The target was a phage baseplate protein from Oceanospirillaceae, possibly a single domain of it.

Target sequence: MIGLSRKTGQLLSGWDYFTELAEDALTTQLGSREKRRDYGSRLPELLSRITGDDVLMLAKVYAAQTFVHPPNNLAHFFKADRILAGRHDTGLWLKISGIWQGKPVQFEVSVYANRP

The binder was an antibody Fv, with its heavy chain (HC) and light chain (LC) each numbered sequentially.

Starting design: VH: DVQLQESGPSLVKPSQTLSLTCSVTGDSIAFRFWSWIRKFPGNRLEYMGFVKQKDRTHYNPSLKSRISITRDTSKNQYYLDLNSVTTEDTATYYCANDDSDYWGQGTLVTVSA VL: DIVLTQSPATLSVTPGNSVSLSCRASQSVDELLHWYQQKSHESPRLLIKYASERLSGIPSRFSGSGSGTDFTLSINSVETEDFGMYFCQQVFDKPITFGGGTKLEIK

The site combined a helical stretch, W15 to E23, with strands carrying R82, K95 and K103 to E108. Residues without an HC or LC label are the target's. Every structure and outcome here was predicted by computer, not measured in a laboratory.

HC D99A replaced a CDR-H3 aspartate that formed a salt bridge with K95 and a hydrogen bond with Q106. The takeaway was that predicted binding deteriorated. Alanine made no stable contact, suggesting that the carboxylate mattered, and HC Q53 lost its hydrogen bond to the E108 backbone.

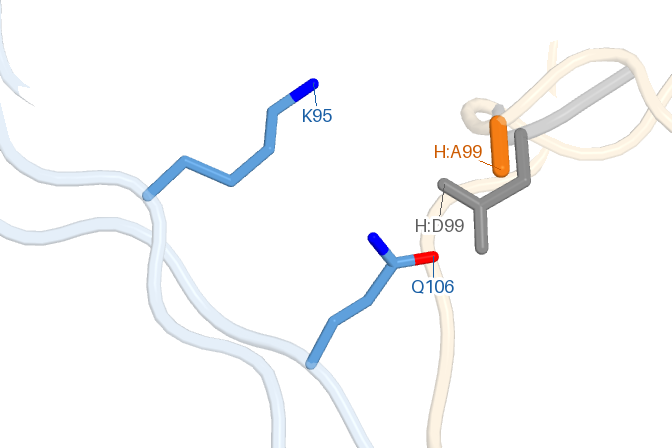
HC D99A beside K95 and Q106, with the old side chain gray, the new one orange and target residues blue. Only one of the repeated predictions is pictured each time, with dashes for its possible hydrogen bonds; some don't hold up in repeat predictions, and the text doesn't count them.

HC F31Y altered a CDR-H1 ring that lay against W15, W100, K103 and V105, its backbone hydrogen-bonded to that of Q106. Carrying it, the binder was predicted to bind like the working design. Tyrosine kept these contacts, its hydroxyl apparently adding nothing, and was not retained.

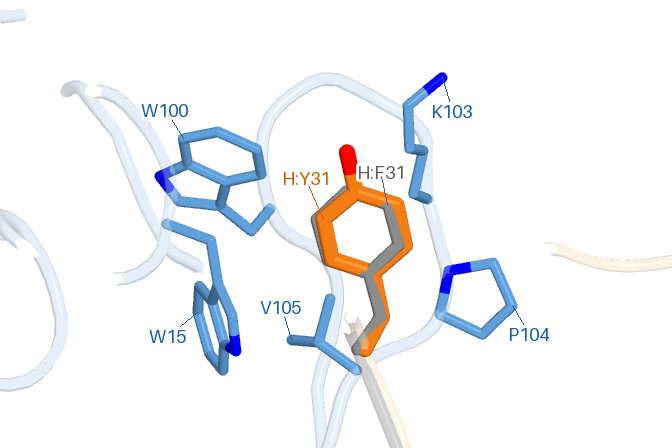
HC F31Y with W15, W100, K103, P104 and V105.

HC F33I changed a ring resting on K95, Q106, F107 and E108. With this substitution, predicted affinity rose, and the mutant became the working design. Isoleucine kept the same partners, while HC F50 reached E108, HC K52 hydrogen-bonded to the E108 backbone and LC K94 met W93. The smaller side chain probably let its neighbours settle closer.

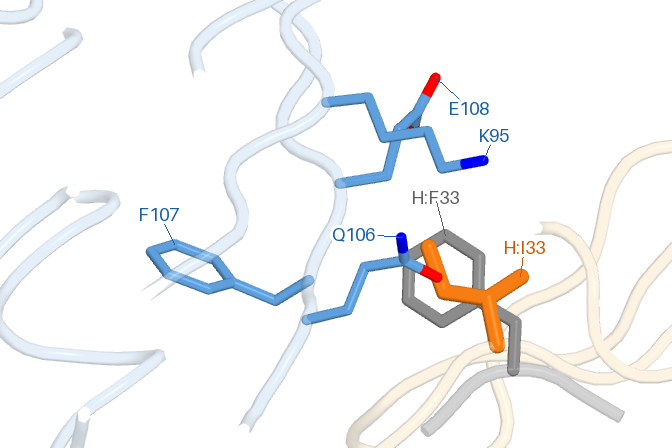
HC F33I with K95, Q106, F107 and E108.

HC F31Y/R56P combined the tyrosine with replacement of a CDR-H2 arginine that paired with E23 and lay near K7. Modelled binding deteriorated. Tyrosine preserved the ring's contacts, but proline made none, HC Q53 left T19, and HC K54 lost D16 and E23. Proline may have distorted the loop.

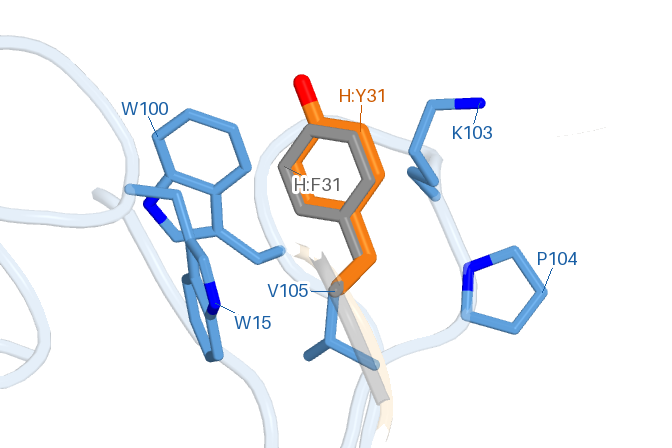
HC F31Y with W15, W100, K103, P104 and V105.

HC Q53L with LC Y50S replaced a glutamine that touched T19 and F107 and hydrogen-bonded to the E108 backbone, and a tyrosine lying on R82 and L84. This mutant was predicted to bind far worse than the working design. Leucine touched W15 and T19 without the hydrogen bond, serine only hydrogen-bonded to R82, and HC K54 lost D16, E20 and E23. Either substitution could have been responsible.

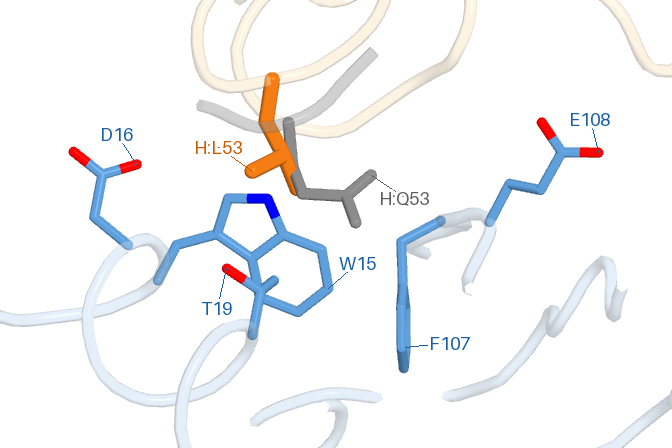
HC Q53L with W15, D16, T19, F107 and E108.

HC I33T/Q53S put small hydroxyl side chains at two positions that contacted F107 and E108. Expected affinity fell sharply. The complex could not be modelled reliably, so no new contacts could be read, though reduced packing around F107 was a plausible cause.

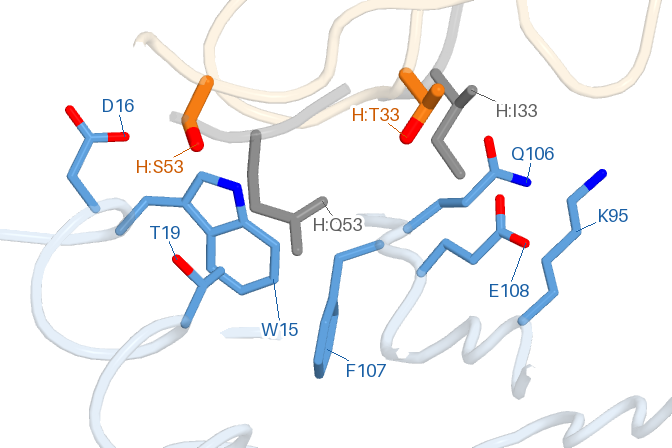
HC I33T/Q53S with W15, D16, T19, K95, Q106, F107 and E108.

HC I33V with LC E53R shortened the isoleucine on K95, Q106, F107 and E108, and reversed a charge paired with R82. The upshot was weaker predicted binding. Valine held only Q106 and F107, and arginine merely grazed R82. This mutant alone could not separate the two effects.

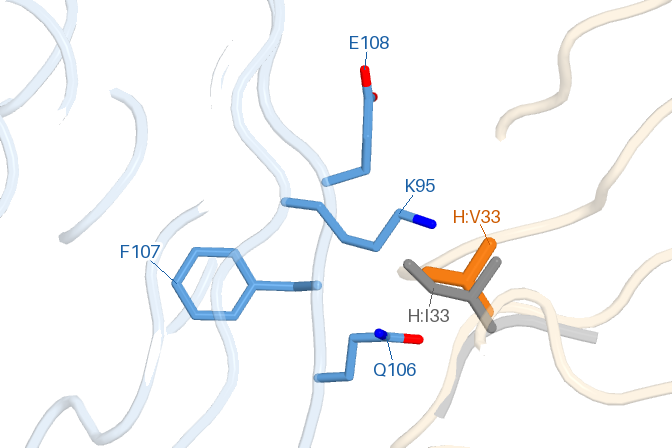
HC I33V with K95, Q106, F107 and E108.

HC F31Y was then tested alone on the HC I33 background, at the ring beside W15 and W100. The mutant was predicted to match the working design and was set aside. The ring's contacts persisted, although HC I33 lost E108. This pointed to proline as the liability in HC F31Y/R56P.

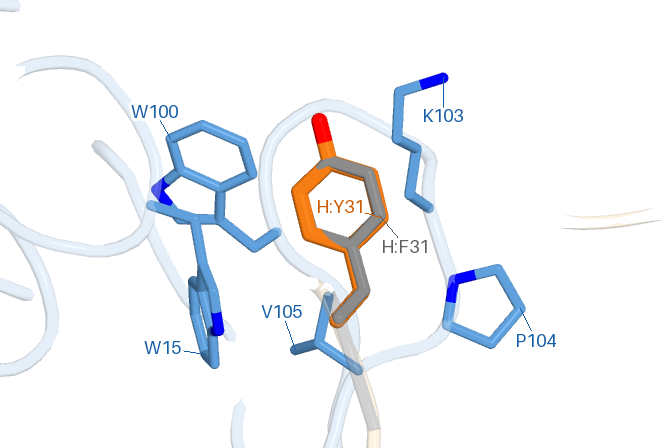
HC F31Y with W15, W100, K103, P104 and V105.

LC E53R, by itself, replaced the glutamate paired with R82. Computed affinity held steady, and the working design stood. Arginine found no lasting partner, so the salt bridge seemed dispensable, making HC I33V the likelier cause of the earlier decline.

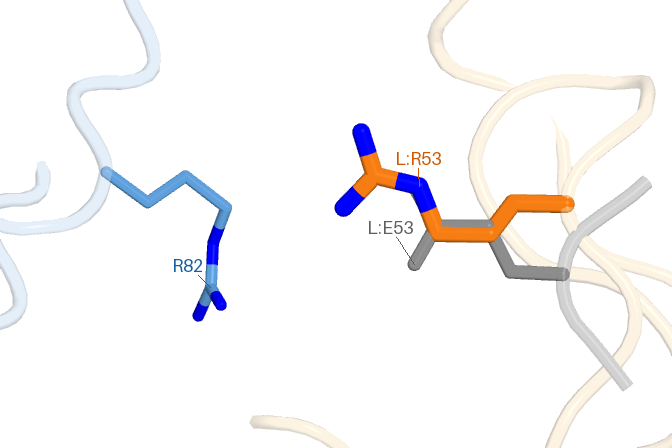
LC E53R beside R82.

HC A30P/I33L changed an alanine whose backbone hydrogen-bonded to W15, and the isoleucine lying across K95 and Q106 to E108. Predicted binding was about the same, and neither was kept. Proline preserved the hydrogen bond, while leucine touched only Q106 and F107, as valine had. The contacts did not explain the different outcomes, though leucine's greater bulk might.

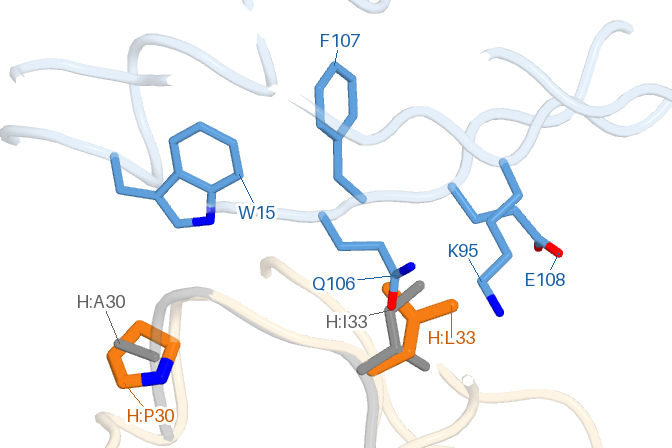
HC A30P/I33L with W15, K95, Q106, F107 and E108.

HC D98Q neutralized the other aspartate paired with K95. Carrying it, the binder was expected to bind like the working design, which stayed unchanged. Glutamine lay against K95 and hydrogen-bonded to it, apparently an adequate replacement for the charge. LC L32 gained W93, while HC I33 lost K95, Q106 and E108.

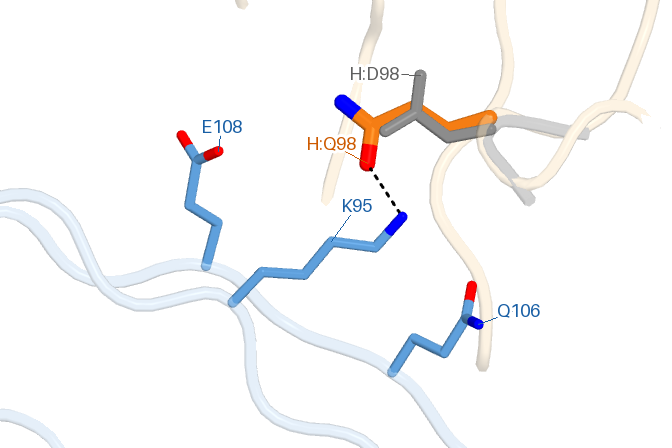
HC D98Q with K95, Q106 and E108.

HC F50W with LC E53R enlarged a ring resting on E108 and again reversed the charge facing R82. Predicted affinity fell. Both new residues only brushed those partners, and HC Q53 lost F107 and its hydrogen bond to the E108 backbone. Since LC E53R alone had been neutral, tryptophan probably crowded this region.

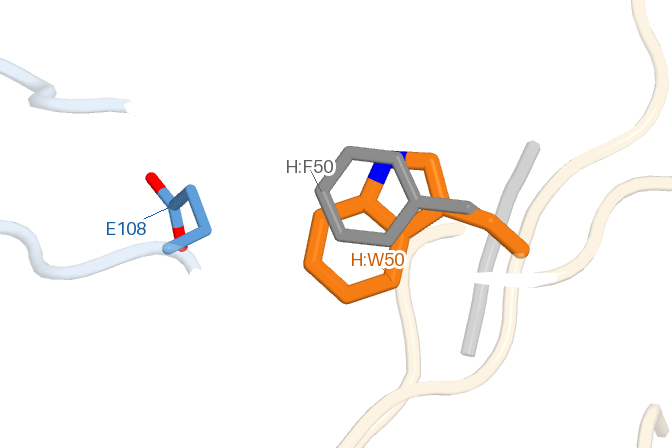
HC F50W beside E108.

LC F92D exchanged a CDR-L3 ring on L56 for an acid. The takeaway was steady predicted binding, and it was not adopted. Aspartate only skimmed L56, A85, G86 and W93, suggesting that the hydrophobic contact contributed little.

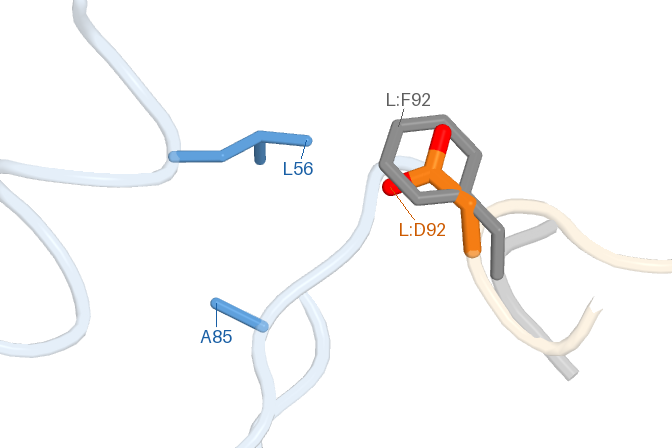
LC F92D with L56 and A85.

HC R56T removed the arginine that paired with E23 near K7. This mutant was modelled to bind like the working design, so arginine stayed. Threonine made no stable contact either, implying that proline's earlier cost came from its backbone constraint more than from the missing salt bridge.

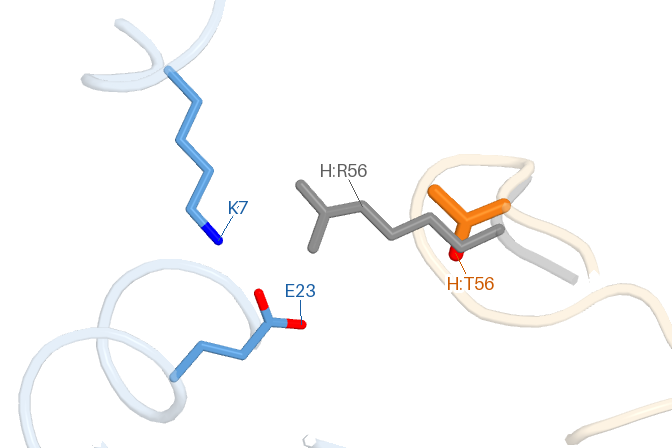
HC R56T with K7 and E23.

HC K54R changed a lysine that lay on D16 and formed salt bridges with E20 and E23. Expected affinity rose, and the substitution was carried forward. Arginine kept those interactions, packed against E20 and hydrogen-bonded to T19. Its broad guanidinium group probably suited the acidic helix well enough to offset approaching the positive K7.

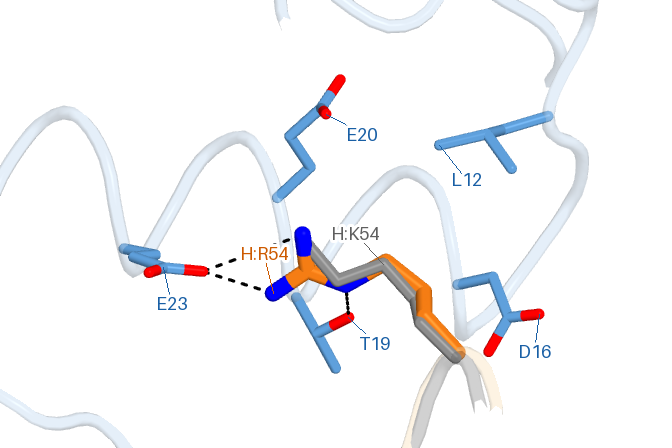
HC K54R with L12, D16, T19, E20 and E23.

HC S28E/R32K replaced a serine with no stable contact and an arginine that grazed P104 and Q106. Predicted binding improved, and both entered the working design. Glutamate formed a salt bridge with K103 and lysine settled against Q106, although HC I33 lost K95 and LC K49 approached the like-charged R82. Either new contact could have supplied the gain.

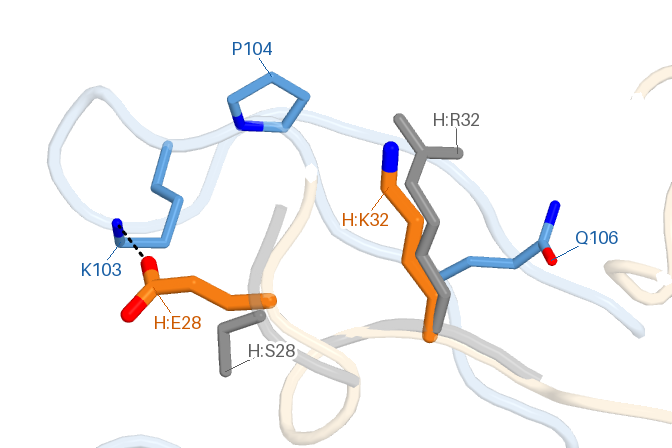
HC S28E/R32K with K103, P104 and Q106.

LC D30E lengthened an acid that scarcely reached L56. The mutant was predicted to bind like the working design and was not retained. Glutamate only brushed L56 and K60, probably too loosely to matter.

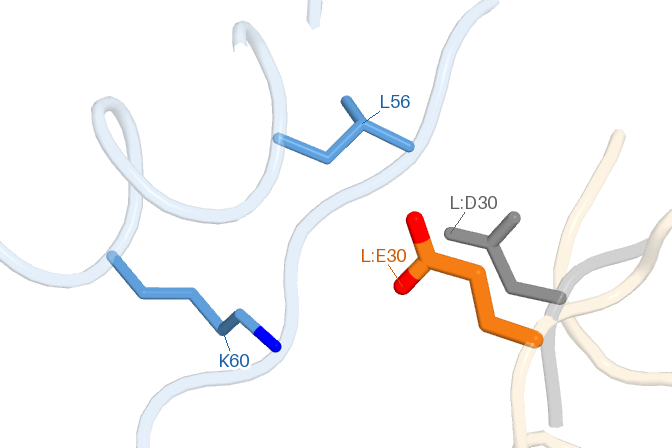
LC D30E with L56 and K60.

The best design carried HC S28E/R32K/F33I/K54R with the LC unchanged. It had a confidently modelled interface and was predicted to bind far better than the starting design.

Final design: VH: DVQLQESGPSLVKPSQTLSLTCSVTGDEIAFKIWSWIRKFPGNRLEYMGFVKQRDRTHYNPSLKSRISITRDTSKNQYYLDLNSVTTEDTATYYCANDDSDYWGQGTLVTVSA VL: DIVLTQSPATLSVTPGNSVSLSCRASQSVDELLHWYQQKSHESPRLLIKYASERLSGIPSRFSGSGSGTDFTLSINSVETEDFGMYFCQQVFDKPITFGGGTKLEIK

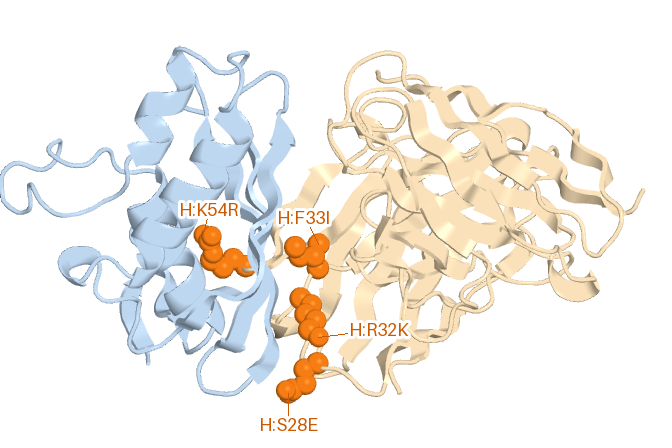
The final complex, with the target pale blue, the binder pale orange and side chains differing from the start shown as orange spheres.

Overall, the predictions favored an interface carried by the HC along the K103 to E108 strand and the neighbouring helix. They favored isoleucine over phenylalanine at HC 33, arginine at HC 54 facing E20 and E23, and HC E28 and K32 together beside K103 and Q106. Aspartate was worth keeping at HC 99 for K95 and Q106, whereas HC 98 accepted a neutral hydrogen-bonding partner. Either phenylalanine or tyrosine served at HC 31, against W15 and W100. Glutamine at HC 53 looked worth preserving, since its hydrogen bond to the E108 backbone vanished in several mutants with weaker predicted binding, though it was never substituted alone.

The predictions argued against alanine at HC 99 and, by inference from paired substitutions, against valine at HC 33, tryptophan at HC 50 and proline at HC 56. The combinations HC I33T/Q53S and HC Q53L with LC Y50S fared worst. LC 30, 53 and 92 tolerated the substitutions tried, but offered no predicted gain.